Student: Which surface of the target does this nanobody cover?

Tutor: The target is a bacterial MPN domain-containing protein, and the binder lies across a patch of strands, loops and helix that mixes hydrophobic and charged side chains. All structures and binding effects here are computed, not measured.

Student: The target sequence is: MELTSIIEVIRIKQEIREEMVALEHATLRSPACARSIAAPFIADDDREVFLVIMLNTKNRVIGVHRAHVGSVNSSIVHPREVFKCAILNNASCLVVCHQHPSGDPTPSREDIEVTERLHEAGQLVGIPVLDHLILGADESYVSMKQRGYMG

The starting nanobody is: EVQLLESGGGEVQPGGSLRLSCAASGFTISDYYMSWYRQAPGKQREWVSVIDSGGITTYAESVKGRFTISRDNAKNTLYLQMSSLRAEDTAVYYCVREDVFYAAGQFINIQYWGQGTLVTVKP

In silico complex, binder last:
């Protein structure tokens, strides 16, 4: 008479988009390269987008995940949302990025907190976050790793 | 060839001011992260300040409010304006261009260093 629900994970669902065809040859070598990879995923969206760029052991881009759409000034960019796609796709490491609508890439306190949390989670999970890029206007950006926010 | 030449060091009284200059050649300073580092006698090199390609500045806590990093893009020159100087600011100051790369799952920061300029704050 007592019944319980059992969840079995049986399928990873993937969505292939035409923009990703250009990414299949991308090797992520620099913050400028990461900005170029991110640009198509934020160019036509008037909202903030938090992107996860998944890399293999050769730094080739194996996927791009939009982990959050909307304001990043809250603590809703959670490690489980960033890492679930990375784990399922066997990413070796990540680069994450988002844009400031103001065009000023100066990190907020929330950006620093998110950066520290994702760094710590990546170390624990075994999928390092190499950098968190905050994208501003034109070609401006801030590397949170270079600024010393990622240990 | 990347070259960085610092100048403007010297002796100063406590509470005094100095402006350091770094003339860059072989590249355009506004395209890169440009930093000041310092090394006090017997100590390890420490970061002081950075100006990024977009002009955003960040400072070490020990110098915040007293030091100002800036650049003159027309002269391809980086500056560090130092004020309210203290004895613990005595060090050789280095101008550094920083290049960030990602390789084989690693963050790499390749640094190009100047020769340094000595700042001495008299006791």
């Amino acid at each position: 008479m007592e019944l319980t629900s059992i969840i079995e994970v049986i399928r990873i669902k993937q969505e292939i988009r035409e923009e990703m065809v250009a990414l299949e040859h991308a090797t992520l070598r620099s913050p400028a390269c990461a900005r170029s990879i991110a640009a198509p995923f934020i160019a036509d969206d008037d909202r903030e987008v938090f992107l996860v760029i998944m890399l293999n052991t050769k730094n080739r881009v194996i996927g791009v995940h939009r982990a959050h759409v909307g304001s990043v000034n809250s603590s809703i960019v959670h490690p489980r949302e960033v890492f679930k796609c990375a784990i399922l796709n066997n990413a070796s490491c990540l680069v994450v990025c988002h844009q400031h609508p103001s065009g000023d890439p100066t990190p907020s306190r929330e950006d620093i907190e998110v950066t520290e949390r994702l760094h710590e989670a990546g170390q624990l999970v075994g999928i390092p976050v190499l950098d968190h890029l905050i994208l501003g206007a034109d070609e401006s950006y801030v590397s949170m790793k270079q600024r010393g926010y990622m240990g | 060839e990347v070259q960085l030449l610092e100048s403007g060091g010297g002796e100063v009284q406590p509470g005094g001011s100095l402006r350091l200059s770094c003339a860059a050649s072989g590249f355009t300073i506004s395209d890169y992260y440009m930093s000041w580092y310092r090394q006090a006698p017997g100590k390890q090199r420490e970061w002081v300040s950075v100006i990024d390609s977009g002009g955003i500045t960040t400072y070490a806590e020990s110098v915040k409010g007293r030091f100002t990093i800036s650049r003159d893009n027309a002269k391809n020159t980086l500056y560090l304006q130092m004020s309210s100087l203290r004895a613990e600011d005595t060090a050789v100051y280095y101008c550094v261009r920083e290049d960030v790369f990602y390789a084989a799952g690693q963050f790499i920061n390749i640094q190009y260093w100047g020769q340094g300029t000595l700042v001495t704050v008299k006791p």

Numbering each chain sequentially, with no antibody scheme, where do they meet?

Tutor: In the binder's CDR3, Tyr102 lies along target residues Leu28 to Pro31 and hydrogen-bonds to Asp131, while Val100 and Phe107 rest against target Gln146. In CDR2, Asp52 forms a salt bridge with target Arg147.

Student: What does G105I do in CDR3?

Tutor: It is predicted to bind worse, so the starting design remains the template, our running best. Isoleucine keeps glycine's backbone hydrogen bond to target Asn59 and adds packing on Thr57 and Cys93. However, binder Thr58 loses its hydrogen bond to target Arg147, which may offset the gain.

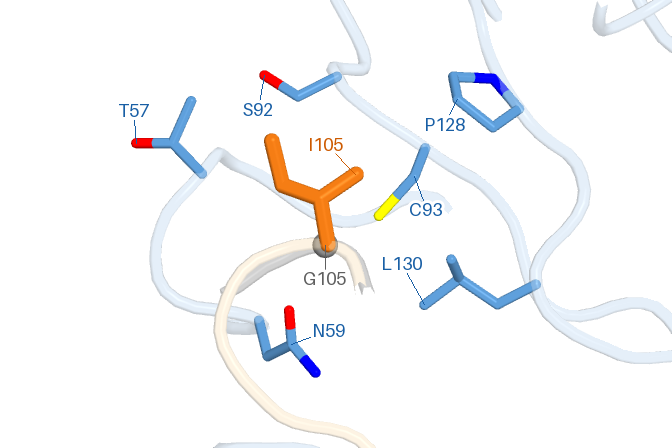
G105I near target Thr57, Asn59 and Cys93, with the old side chain gray, the new one orange and target residues blue. Throughout, dashed lines are the polar contacts of just the one model drawn; only those that persist from model to model count as bonds in the text.

Student: And I56W+V100Q+F107Q?

Tutor: The modelled interaction gets weaker, and the candidate has no reliable pose. Ile56 in CDR2 only grazes the target, but Val100 packs against target Pro31 and Gln146, and Phe107 against Asp131, Lys145 and Gln146. Polar glutamines may replace that packing poorly.

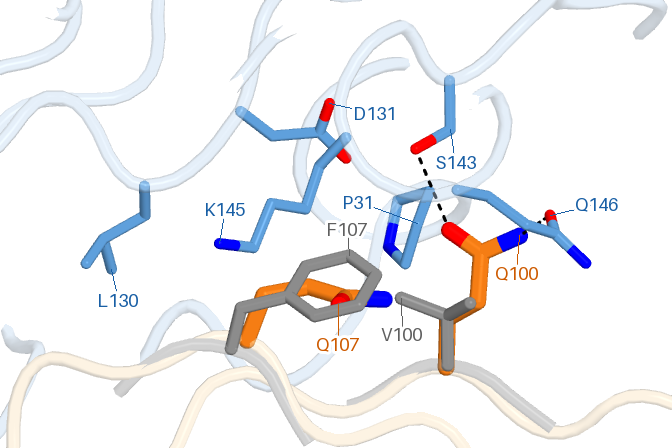
V100Q and F107Q beside target Pro31, Asp131, Lys145 and Gln146.

Student: How about T58R+F107L?

Tutor: Predicted binding is far worse, again without a trustworthy pose. Arginine would put a positive charge where Thr58 bonds to target Arg147, and leucine lacks Phe107's broad ring. Either could be responsible.

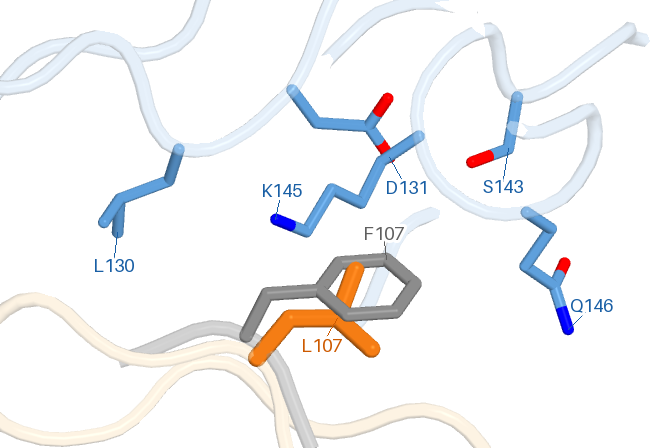
F107L beside target Asp131, Lys145 and Gln146.

Student: What happens with G54K+A103D?

Tutor: The modelled interaction gets stronger, and this becomes the template. In CDR2, Gly54 hardly reaches the target, whereas lysine forms a salt bridge with Glu139 on a target loop. Binder position 103 only brushes target Asn59 before and after. The charge pair is a plausible reason, though neither substitution is tested alone and binder Glu98 also gains a hydrogen bond to target Gln146.

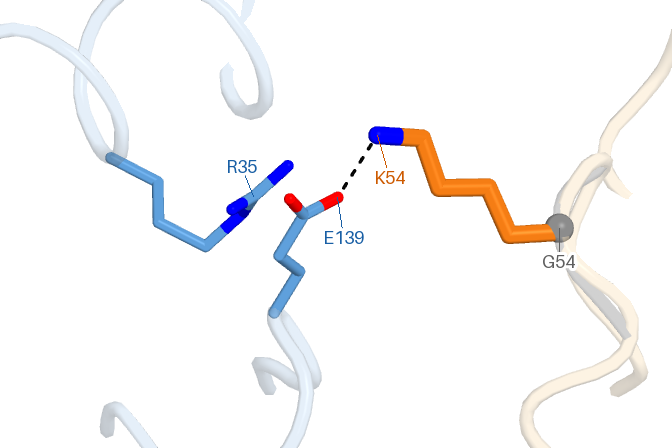
G54K near target Arg35 and Glu139, with the old binder laid onto the new pose.

Student: What about V50Q+G105T+F107Y?

Tutor: This candidate is predicted to bind much worse. Gln50 in CDR2 gains a hydrogen bond to target Gln146, but binder positions 98, 100 and 107 stop packing against that residue. Tyr107 keeps only target Lys145, and Thr105 trades the bond to target Asn59 for contact with Ser92 and Cys93. Loosening the packing around Gln146 may be the cost.

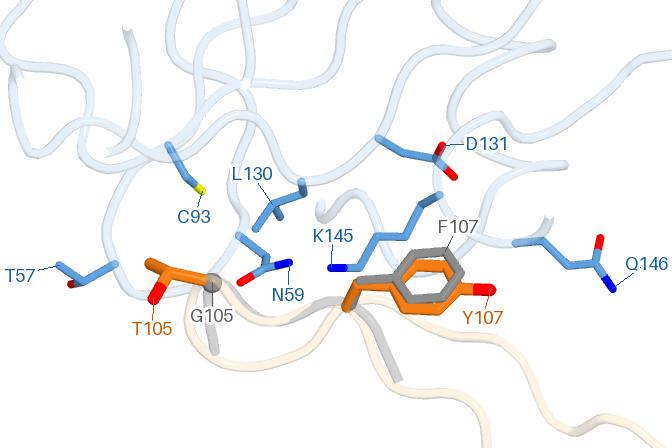
F107Y and G105T with target Asn59, Cys93, Lys145 and Gln146.

Student: And V50I+E98N+G105E?

Tutor: The modelled interaction is far weaker. Ile50 packs against target Gln146 and Arg147, and Glu105 hydrogen-bonds to target Ser92. But shortening CDR3's Glu98 to asparagine gives up its hydrogen bond and packing with Gln146, perhaps outweighing those additions.

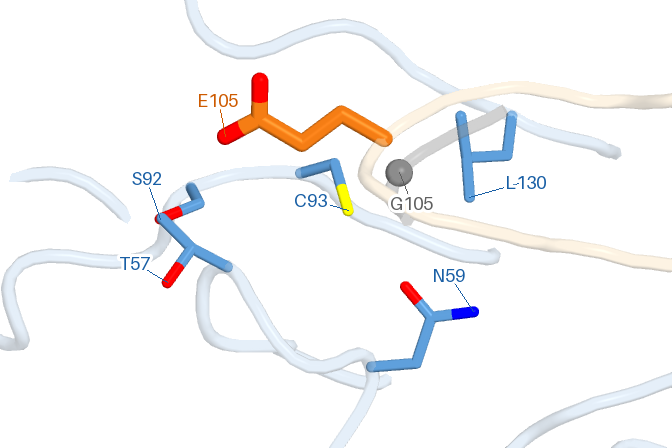
G105E near target Asn59, Ser92 and Cys93.

Student: What does Y33L do in CDR1?

Tutor: It is predicted to bind better and joins the template. Tyrosine packs against target Tyr141 and Gln146 and hydrogen-bonds to Gln146 and Arg147, while leucine makes only glancing contact. Binder Tyr102 gains packing on target Leu130, but the contacts do not readily explain the improvement.

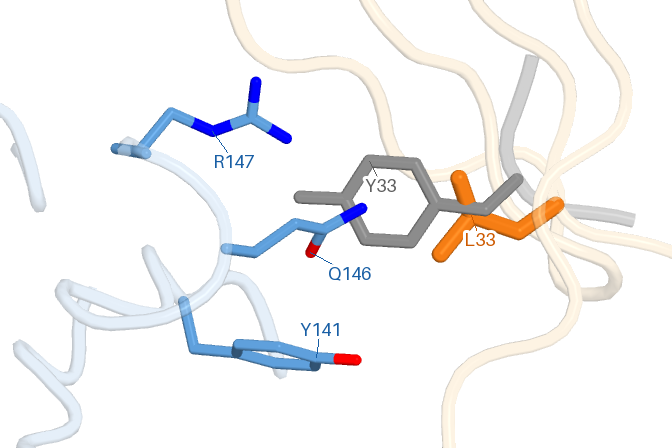
Y33L beside target Tyr141, Gln146 and Arg147.

Student: How does T57I+A104G+N109L fare?

Tutor: Far worse, by prediction. Binder position 57 in CDR2 has no steady contact either way, and position 104 loses its faint touch on target Asn59. In CDR3, Asn109 skims target Gln146, whereas Leu109 packs against Ser30 and the binder shifts. That repositioning may disturb the wider fit.

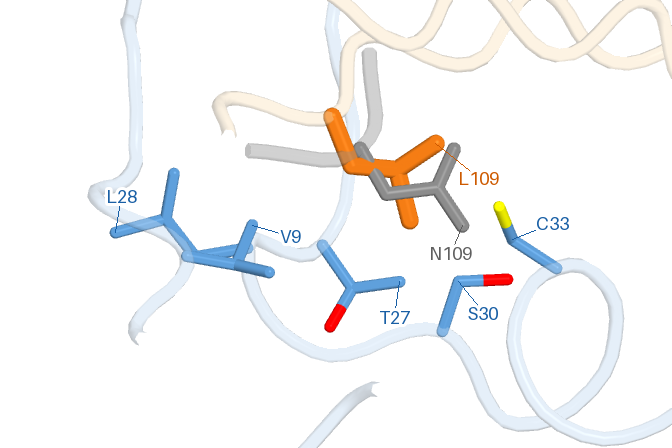
N109L near target Leu28 and Ser30, with the old binder laid onto the new pose.

Student: What about L33E+A104G+G105R?

Tutor: The modelled interaction strengthens, and all three enter the template. Unlike leucine, Glu33 hydrogen-bonds to target Gln146 and forms a salt bridge with Arg147. Gly104 takes over the backbone bond to target Asn59, while Arg105 bonds to the backbone of target Ser92 and Gly126 and lies against Cys93 and Pro128. An acid facing arginine makes chemical sense, but the credit cannot be divided.

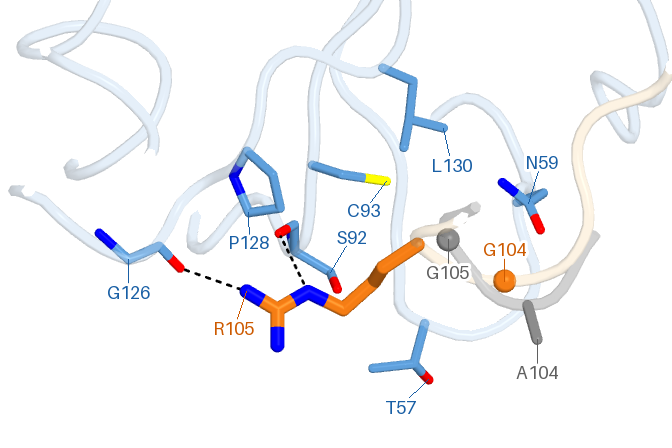
G105R and A104G with target Asn59, Ser92, Cys93, Gly126 and Pro128.

Student: And S35Y+G104Y?

Tutor: Expected binding falls sharply. Tyr104 rests on target Thr57 but loses glycine's bond to Asn59. Tyr35 in CDR1 bonds to target Gln146 as Glu33 lets go of it, and binder Tyr37 and Glu98 lose their links to target Arg147. The bulky rings seem to disrupt an existing polar network.

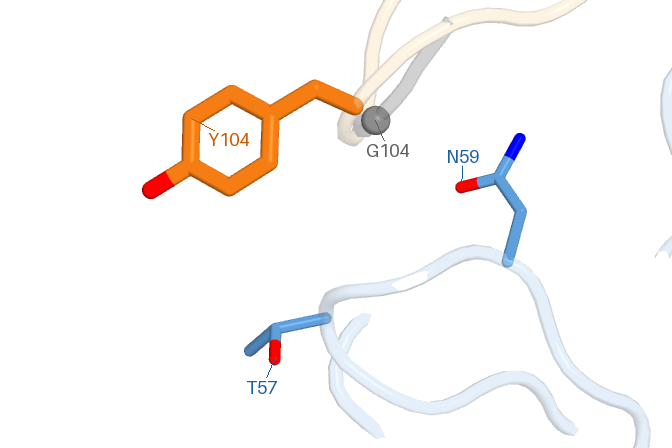
G104Y beside target Thr57 and Asn59.

Student: What comes of V100F+Y102T+F107N?

Tutor: It is predicted to bind far worse, and no dependable pose emerges. The template's Tyr102 packs against target Leu28 through Pro31, Val95 and Leu130, and hydrogen-bonds to Asp131. Threonine is probably too short to span that site, although the packing residues at 100 and 107 change too.

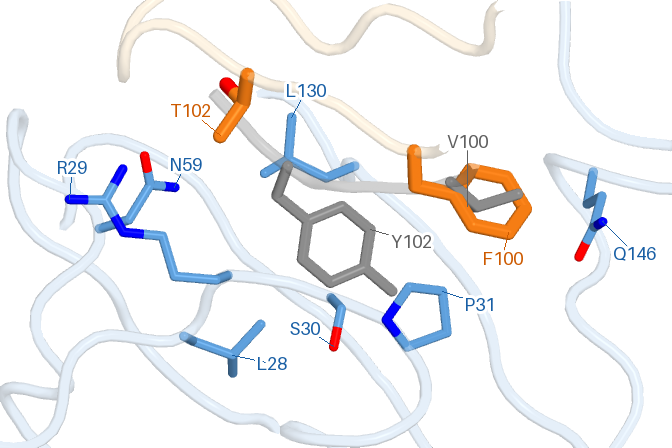
Y102T and V100F near target Leu28, Pro31 and Gln146, with the variant laid onto the earlier design's pose.

Student: And V100L alone?

Tutor: The modelled interaction gets much weaker. Leucine touches target Pro31 and Gln146 just as valine does, yet target Arg147 loses its hydrogen bond from binder Tyr37 and its salt bridge with Glu98. The site appears to be snug, so that even a modestly larger side chain unsettles neighbouring contacts.

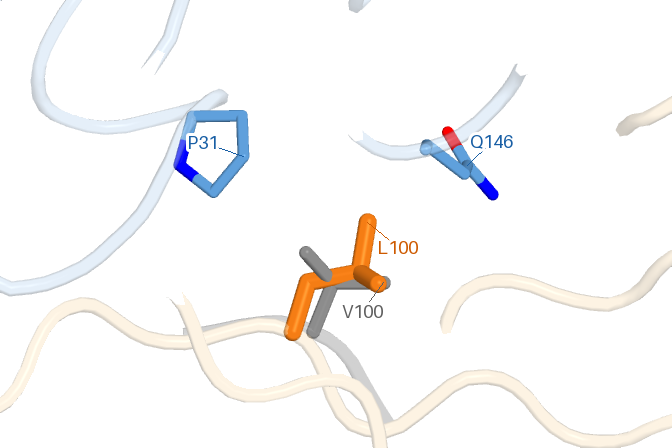
V100L beside target Pro31 and Gln146.

Student: How about T58F+R105W?

Tutor: Predicted binding is much worse. Phe58 adds packing on target Pro105 and Val142. Trp105 lies against target Thr57 and Ser92 but lacks arginine's bonds to the target backbone. Binder Tyr37 and Glu98 also lose hydrogen bonds to target Arg147 and Gln146, respectively, so the added aromatic surface apparently fails to repay the polar losses.

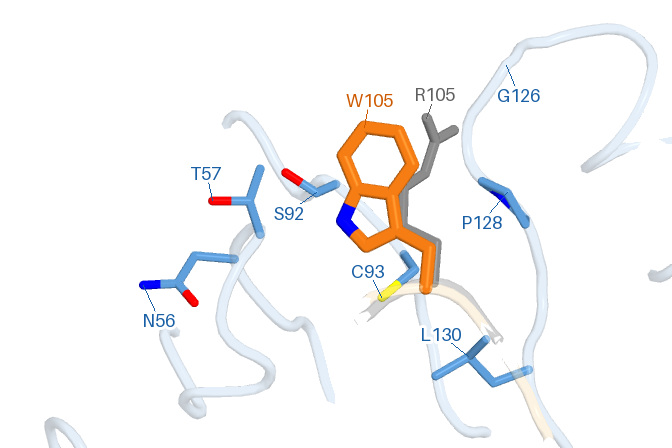
R105W near target Thr57, Ser92 and Gly126.

Student: What does I56R+R105G do?

Tutor: It weakens the modelled interaction. Arg56 bonds to the backbone of target Asp138 and Glu139 but gives up isoleucine's packing on Ser140. Gly105 reclaims the bond to target Asn59 at Gly104's expense and leaves target Cys93 and Pro128 without arginine's packing, which may contribute.

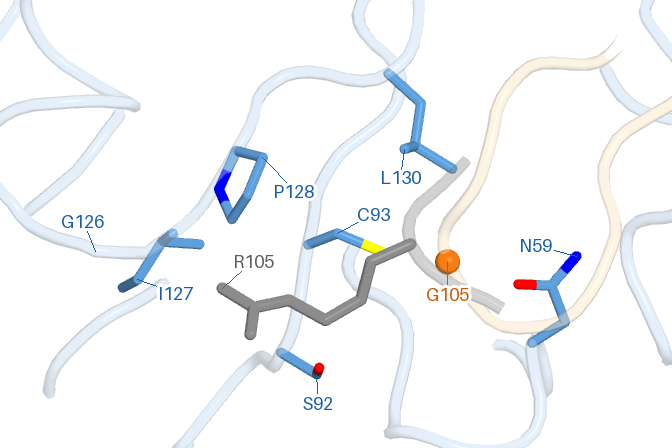
R105G with target Asn59, Cys93 and Pro128.

Student: And V50P+R105L?

Tutor: This candidate is predicted to bind better and becomes the template. Pro50 packs against target Arg147, which valine scarcely reaches. Leu105 gives up arginine's hydrogen bonds but sits against target Ser92 and Cys93, and framework Trp47 gains a hydrogen bond to target Tyr149. Closer packing at either site could explain the gain.

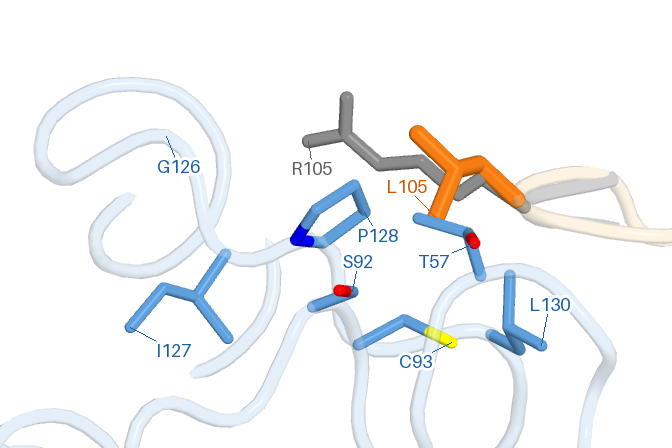
R105L near target Ser92, Cys93 and Pro128.

Student: Which design is best overall?

Tutor: That one, carrying Y33E+V50P+G54K+A103D+A104G+G105L relative to the start. It is predicted to bind far better than the starting nanobody, with a confidently modelled interface.

Its sequence is: EVQLLESGGGEVQPGGSLRLSCAASGFTISDYEMSWYRQAPGKQREWVSPIDSKGITTYAESVKGRFTISRDNAKNTLYLQMSSLRAEDTAVYYCVREDVFYDGLQFINIQYWGQGTLVTVKP

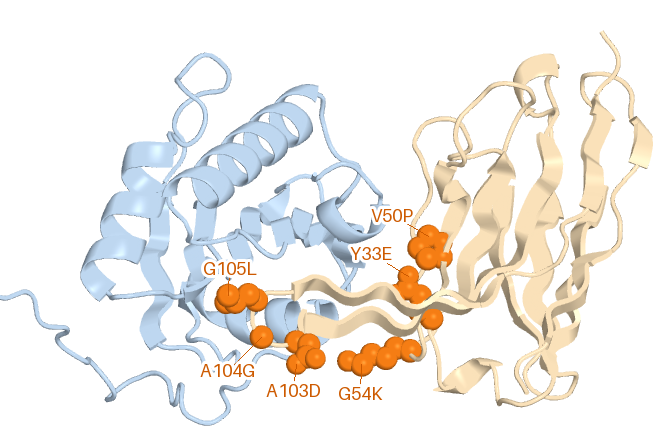
The final complex, with the target pale blue, the binder pale orange and side chains that differ from the start as orange spheres.

Student: So what does this target want from a binder?

Tutor: The predictions favor a CDR3 core of compact Val100 and aromatic Tyr102 and Phe107, covering target Pro31, Asp131 and Gln146. Around target Gln146 and Arg147, they favor acidic Glu33 and Glu98, supported by Tyr37, Trp47 and Pro50. At the edges, they favor positive Lys54 opposite target Glu139, small Gly104 beside target Asn59, and leucine or arginine at 105 against target Cys93, though these preferences come from combined substitutions.

They disfavor extra bulk at 100, and hydrophobicity alone is not enough at 105, where isoleucine does worse than glycine. Candidates that replace Tyr102 or Phe107, or add contacts at the expense of the network around target Gln146 and Arg147, are generally expected to bind worse.